# Editing an antibody against a sigma-70 domain protein

The target is an RNA polymerase sigma-70 region 2 domain-containing protein from Cytophagales.

Target sequence: MKNEELFLKKLIQNDKAAVKEIFQANVPLLLKYGHRFTNDVSLVDECLVAVFIDLWKNRATLAQNKSIKIYLLETLRHKIEEKLSQLQLKRA

Starting antibody Fv, numbered sequentially along each chain: VH: QVQLVQSGAEVKKPGESLKISCKGSGYSITRHLIGWVRQKPGKGLEWVGIINPSSSEARYSPSFQGLVTFSADKSSSTAYLQWSSLQASDTAIYYCARQDIYTPGGALDVWGQGTTVTVSS VL: QSVLTQPPSASGTPGQRVTISCSGGSSNIGSSEVNWYQQLPATAPKLLIYNTNRRPSGVSDRFSGSKSGTSASLAISGLQSVDEADYFCAARDVSKKATLFGGGTKLTVL

Co-folded model of the target and the binder:
Amino acid sequence: MKNEELFLKKLIQNDKAAVKEIFQANVPLLLKYGHRFTNDVSLVDECLVAVFIDLWKNRATLAQNKSIKIYLLETLRHKIEEKLSQLQLKRA
Amino acid sequence: QVQLVQSGAEVKKPGESLKISCKGSGYSITRHLIGWVRQKPGKGLEWVGIINPSSSEARYSPSFQGLVTFSADKSSSTAYLQWSSLQASDTAIYYCARQDIYTPGGALDVWGQGTTVTVSS
Amino acid sequence: QSVLTQPPSASGTPGQRVTISCSGGSSNIGSSEVNWYQQLPATAPKLLIYNTNRRPSGVSDRFSGSKSGTSASLAISGLQSVDEADYFCAARDVSKKATLFGGGTKLTVL
Repeated sequence: MKNEELFLKKLIQNDKAAVKEIFQANVPLLLKYGHRFTNDVSLVDECLVAVFIDLWKNRATLAQNKSIKIYLLETLRHKIEEKLSQLQLKRA
Repeated sequence: QVQLVQSGAEVKKPGESLKISCKGSGYSITRHLIGWVRQKPGKGLEWVGIINPSSSEARYSPSFQGLVTFSADKSSSTAYLQWSSLQASDTAIYYCARQDIYTPGGALDVWGQGTTVTVSS
Repeated sequence: QSVLTQPPSASGTPGQRVTISCSGGSSNIGSSEVNWYQQLPATAPKLLIYNTNRRPSGVSDRFSGSKSGTSASLAISGLQSVDEADYFCAARDVSKKATLFGGGTKLTVL
């Protein structure tokens, strides 16, 4: 990304296309990061979709205090951990 | 650094209620489940069940279903084991132990010191 | 149904190799990884072996685990007096949706 400030400005203005641009720019990184935690391809894919839904929902809060990239990585990890916890509990 | 610290020993009478605690520290709470294990005097280990302390979802051993209740407080990283009506046969040491969600075999990798519960008239 | 089968006791002399067996069924050991716990006198259990044959950091390589079919084994080489303890196997049972422990083996070092 040229400038996080530009993307944050677009998010504040409710520009849905900015979410798509951010998603496309970060997919390779997020996939690589997600697969550090699990080899389950479908689980990582589900969590990745959930991350971009969360980005849109929380865009106002994000624009104040966070790097978009750090937010995406942290959110992906938490989504993966939530899914893995549910699976482990069901199999207990 | 990684610790599970349990509440102190309890001496109770039959019919009384009890809630014991297990406080975790030094690790990521969202990465782990908390298991409960019973050990009667001079006996082996028995799996009581497991709880996700982040969601409070729980699974009980069939042998303990309806006899105990698990709960958790995510903000304090504390899991709880509770009886509504203790019996003498509940006399045991109760351990909490942590299960890593990334380890598929269900291993309990860190254990609390145990809480001794004595139920007698 | 609610326990895996272990011999109640085992013994050896210092320096020897001792094995402790753990017998179950297709719904537990046959389908799931096996974990082993060491319980020293008057202490909490400690994870000794996980995922059948893996050692946690800090566990001596004198301890090893294996399984075949519906049976698992813990081996202790170079037996030492500090190995005197109770040893428990554990495995998930996919039909009962619960973790089963073995009845425990008391190891005596002669």

Every structure and binding outcome here is computed, with nothing measured.

## Heavy Tyr102 and the surrounding loops

Q: Is binding likely to be reinforced by heavy glutamate 57 to aspartate, arginine 59 to glutamate and tyrosine 102 to tryptophan, with light arginine 92 to lysine?

A: No, likely badly undermined. In the incumbent, heavy Tyr102 packs against target Phe37, Glu81 and Leu84 and hydrogen-bonds to Glu81. Heavy Glu57 touches target Leu89, and both arginines bond to target backbone. The mutant has no reliable pose, so blame cannot be assigned.

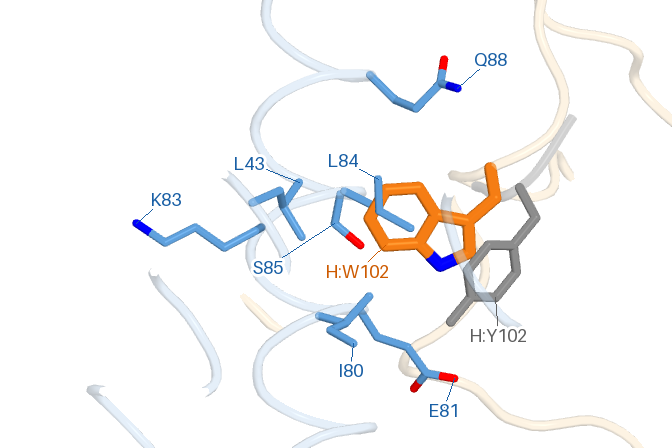
Heavy tyrosine 102 to tryptophan, overlaid on the earlier pose near target Glu81 and Leu84, with the old side chain gray, the new orange and the target blue. Each close-up shows one of several predicted models, with close polar atoms joined by dashes; the text follows the consensus of the predictions, so the two can differ.

Q: True or false: heavy isoleucine 50 to phenylalanine, alanine 58 to valine, arginine 59 to tyrosine and tyrosine 102 to glutamine strengthen predicted binding.

A: False; it gets far weaker. Heavy positions 50 and 58 only graze target Leu89, whereas Arg59 bonds to its backbone. Losing that arginine or Tyr102's ring may matter, but the mutant's placement is uncertain.

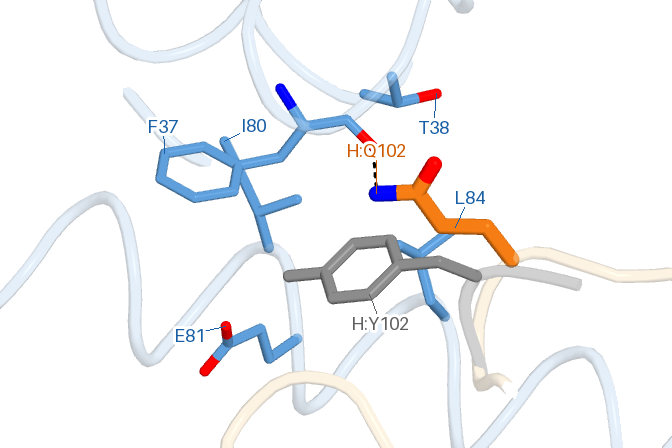
Heavy tyrosine 102 to glutamine, near target Phe37, Glu81 and Leu84.

Q: In which direction do heavy tyrosine 102 to isoleucine and light alanine 98 to methionine push predicted binding?

A: Downward, with no dependable pose. Isoleucine cannot replace the tyrosine's hydrogen bond to target Glu81. Light Ala98 meets target Ala92 through backbone, which methionine could in principle preserve.

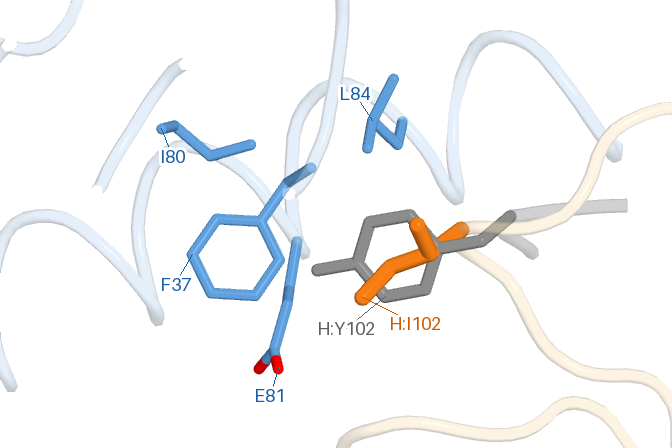
Heavy tyrosine 102 to isoleucine, near target Phe37, Glu81 and Leu84.

Q: Are heavy isoleucine 101 to histidine and tyrosine 102 to phenylalanine a predicted improvement over the incumbent?

A: No, a long step backward, and the pose is unresolved. Phenylalanine lacks the hydroxyl, while histidine puts a polar ring where Ile101 packs against target Glu81, Leu84 and Ser85. Either could be responsible.

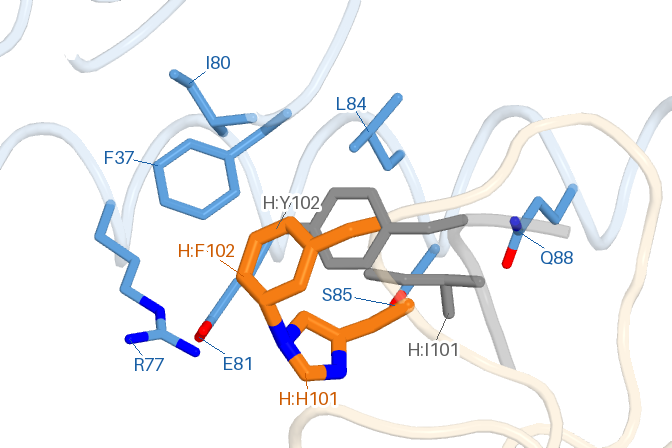
Heavy isoleucine 101 to histidine and tyrosine 102 to phenylalanine, near target Phe37, Glu81 and Leu84.

Q: Hypothetically, would heavy arginine 31 to alanine and light arginine 92 to alanine make binding worse or better?

A: Worse, as predicted, without a trustworthy pose. Removing heavy Arg31 could ease repulsion from target Arg77, but losing light Arg92's packing and hydrogen bond at target Arg91 may outweigh that.

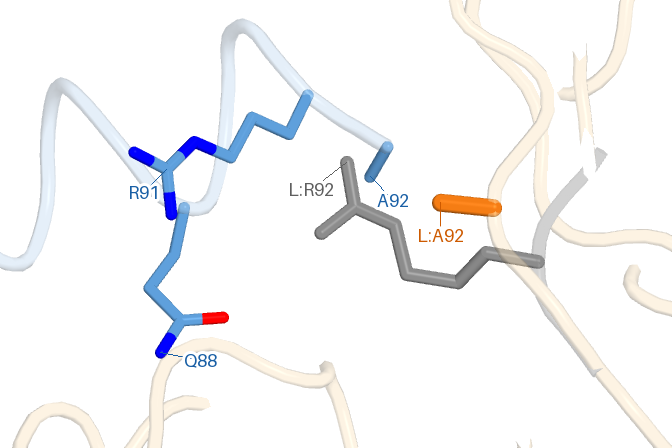
Light arginine 92 to alanine, near target Arg91 and Ala92.

## Heavy CDR-H3 along the target helix

Q: Would swapping the incumbent for the heavy isoleucine 101 to lysine mutant improve predicted binding?

A: No, it is a lateral change. Lysine keeps the backbone bond to target Gln88 and gains a salt bridge with Glu82, but gives up packing on Leu84. Heavy Arg31 pairs with target Glu81 as heavy Thr30 lets go. Gains and losses seem to cancel.

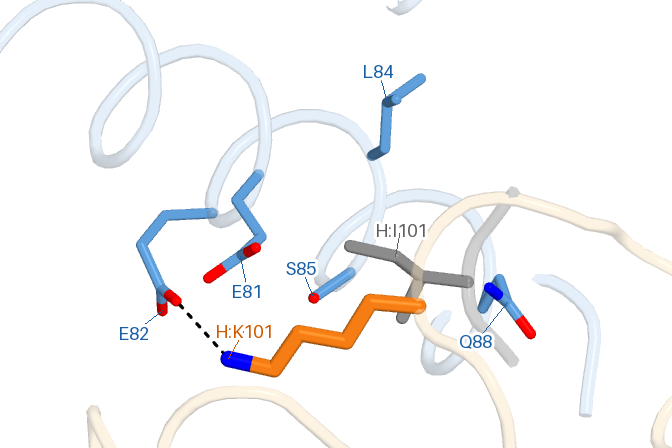
Heavy isoleucine 101 to lysine, near target Glu82, Leu84 and Gln88.

Q: Is binding likely to be reinforced by heavy threonine 30 to serine, glutamine 99 to lysine, isoleucine 101 to leucine and proline 104 to isoleucine?

A: No, likely severely undermined. Heavy Thr30 hydrogen-bonds to target Glu81, and heavy Gln99 to target Gln88. Disturbing these bonds or the loop's shape might explain it, though no credible pose emerges.

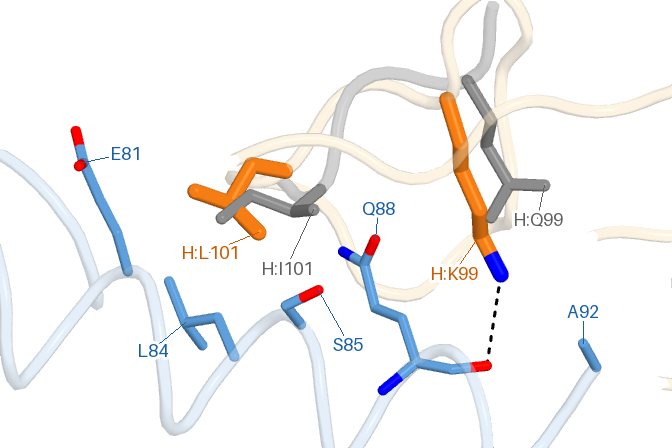
Heavy glutamine 99 to lysine and isoleucine 101 to leucine, near target Leu84 and Gln88.

Q: True or false: heavy isoleucine 101 to valine strengthens predicted binding.

A: True, it improves, and this mutant becomes the incumbent. Valine retains the packing on target Glu81, Leu84 and Ser85 and the backbone bond to Gln88. Heavy Asp100 adds a backbone bond to Gln88, while heavy Leu33 stops packing there. The smaller side chain may let the loop settle better.

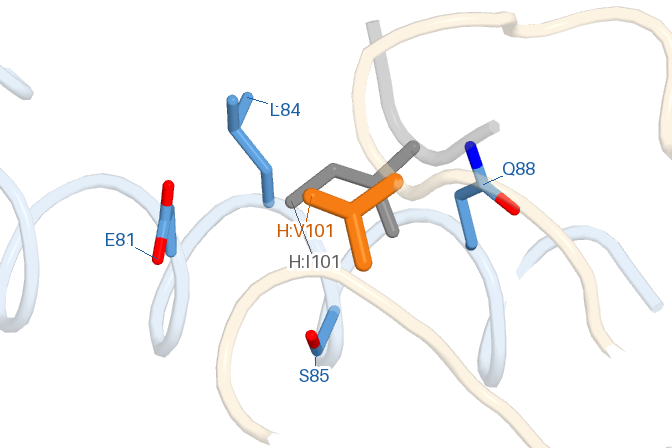
Heavy isoleucine 101 to valine, near target Glu81, Leu84, Ser85 and Gln88.

## The loops around the target's C-terminal stretch

Q: In which direction do heavy asparagine 52 to serine and light alanine 98 to leucine push predicted binding?

A: Nowhere; it stays about level. Serine, like asparagine, only brushes target Ser85 and Leu89, and leucine keeps the backbone bond to target Ala92. Heavy Leu33 regains target Gln88 without evident benefit.

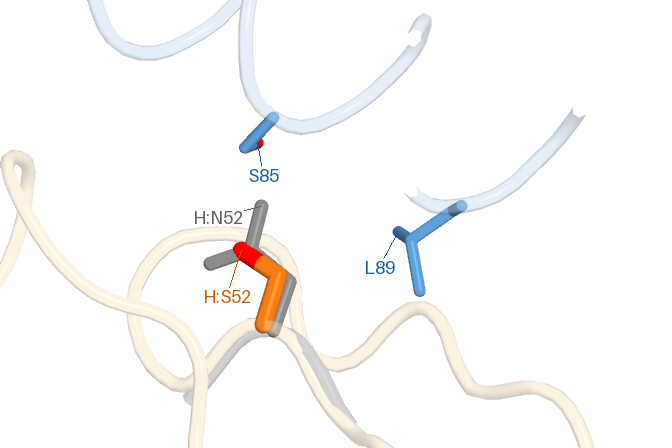
Heavy asparagine 52 to serine, near target Ser85 and Leu89.

Q: Are heavy threonine 103 to serine and proline 104 to aspartate, with light proline 56 to alanine and alanine 98 to leucine, a predicted improvement?

A: No, a step backward. Heavy Ser103 keeps the backbone bond to target Gln88, but heavy Asp104 and light Ala56 find no steady partner. Light position 98 loses its bond to target Ala92, as do heavy Thr30 and Arg59 to Glu81 and Leu89, suggesting a looser fit.

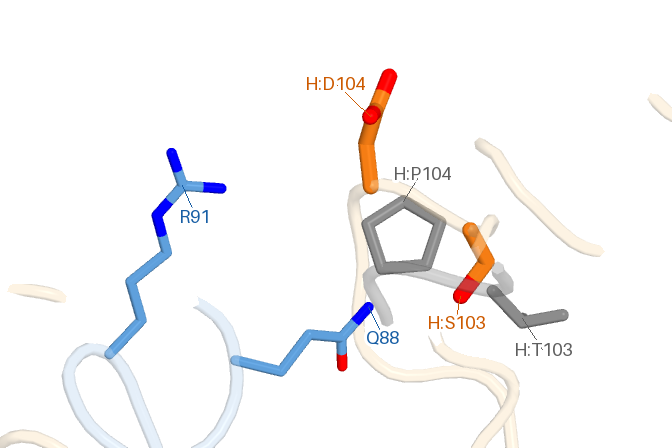
Heavy threonine 103 to serine and proline 104 to aspartate, near target Gln88 and Arg91.

Q: Hypothetically, would heavy threonine 30 to asparagine, glutamate 57 to valine and arginine 59 to isoleucine, with light arginine 92 to tryptophan, make binding worse or better?

A: Far worse, by prediction. Hydrophobic residues replace three charged ones contacting target Leu89 through Ala92, and heavy Thr30's bond to Glu81 is put at risk. With the pose in doubt, the cause stays open.

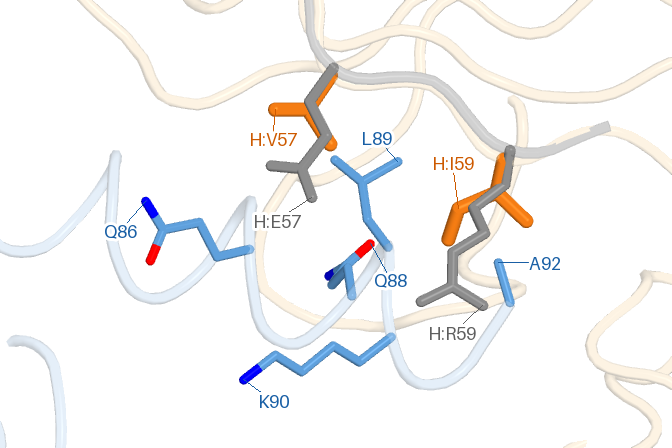
Heavy glutamate 57 to valine and arginine 59 to isoleucine, overlaid on the earlier pose near target Leu89 and Lys90.

Q: Would adopting heavy histidine 32 to tyrosine and light alanine 98 to leucine improve predicted binding?

A: Yes, an improvement, and both edits enter the incumbent. The contacts do not explain it: heavy position 32 has no steady partner before or after, light Leu98 keeps the backbone bond to target Ala92, and heavy Arg59 loses its bond to Leu89.

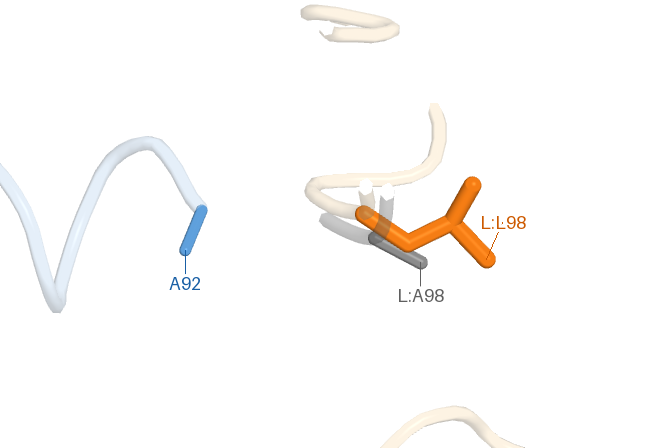
Light alanine 98 to leucine, near target Ala92.

## Heavy CDR-H2 and the other loops

Q: Is binding likely to be reinforced by heavy serine 55 to valine and light lysine 97 to proline?

A: No, likely undermined. Valine just reaches target Glu82, and proline grazes only Arg91 where lysine brushed Lys90 through Ala92. Heavy Asn52 and Arg59 gain hydrogen bonds, but heavy Thr103 loses its bond to target Gln88 and light Arg92 its packing on Arg91, perhaps the greater cost.

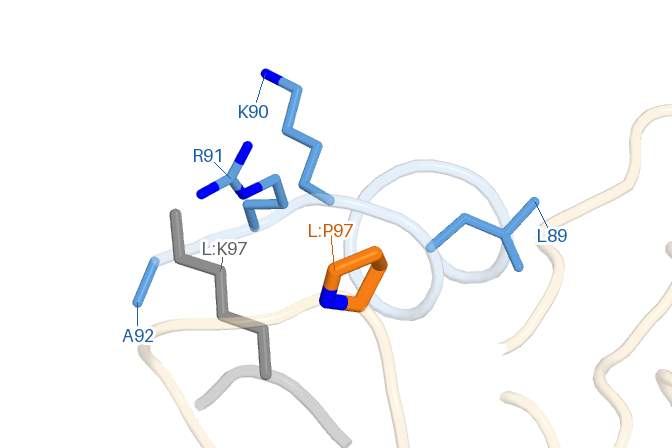
Light lysine 97 to proline, near target Lys90, Arg91 and Ala92.

Q: True or false: heavy threonine 30 to glycine, serine 55 to asparagine, arginine 59 to tryptophan and valine 101 to phenylalanine strengthen predicted binding.

A: False; it gets much weaker, with no convincing pose. Glycine removes the side chain contacting target His78 and Glu81, and the new rings may crowd Leu84 and Leu89.

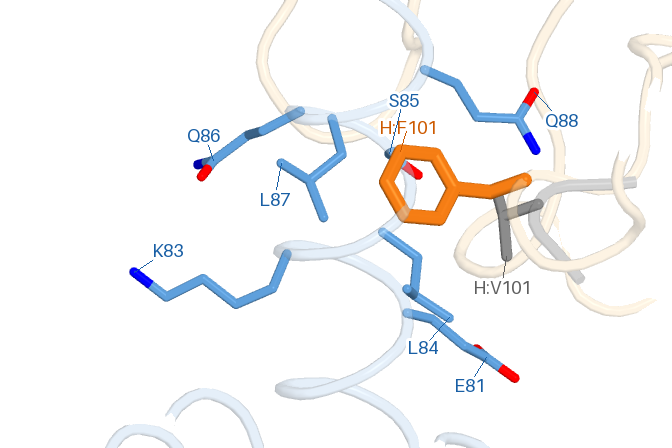
Heavy valine 101 to phenylalanine, overlaid on the earlier pose near target Glu81, Leu84 and Ser85.

Q: In which direction do heavy asparagine 52 to serine, serine 55 to valine and proline 104 to aspartate, with light lysine 97 to proline, push predicted binding?

A: Upward, and all four are kept. Formerly marginal positions now engage: heavy Ser52 hydrogen-bonds to target Ser85, Val55 packs against Glu82 and Gln86, and Asp104 makes a backbone bond with Arg91, against which light Pro97 rests. Heavy Asp100 and light Arg92 each lose a bond. Each edit appeared earlier in a level or weaker mutant, so context seems to matter.

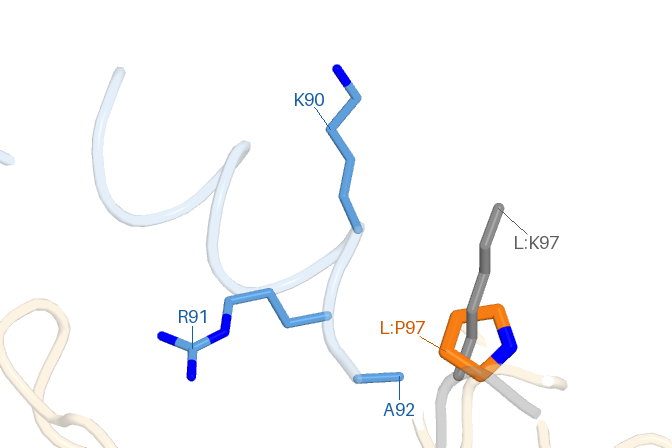
Light lysine 97 to proline, near target Lys90, Arg91 and Ala92.

## What this target wants

That mutant is the overall best, predicted to bind far better than the start, with a confidently modelled interface: VH: QVQLVQSGAEVKKPGESLKISCKGSGYSITRYLIGWVRQKPGKGLEWVGIISPSVSEARYSPSFQGLVTFSADKSSSTAYLQWSSLQASDTAIYYCARQDVYTDGGALDVWGQGTTVTVSS VL: QSVLTQPPSASGTPGQRVTISCSGGSSNIGSSEVNWYQQLPATAPKLLIYNTNRRPSGVSDRFSGSKSGTSASLAISGLQSVDEADYFCAARDVSKPLTLFGGGTKLTVL

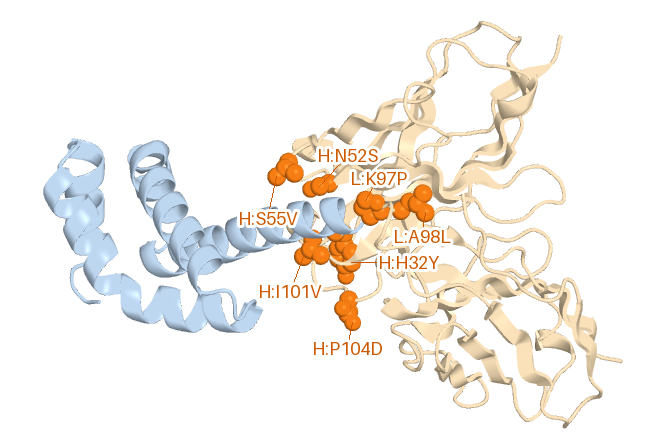
The final complex, with the target pale blue, the antibody pale orange and changed side chains as orange spheres.

The predictions favor compact valine at heavy 101 against target Glu81, Leu84 and Ser85, the only gain traced to a single edit. Beside it they favor Tyr102, offering a ring to target Phe37 and a hydroxyl to Glu81. Heavy Thr30 also bonds to Glu81, while target Gln88 takes hydrogen bonds from heavy Gln99, the CDR-H3 backbone and light Arg92. Heavy Leu33 and Trp47 supply hydrophobic packing. Small heavy Ser52 and Val55 suit the helix in combination with heavy Asp104 and light Pro97 at target Arg91.

The predictions discourage replacing heavy Thr30, Arg59 or Tyr102 or light Arg92, and putting rings at heavy 101, although those edits were only tried alongside others.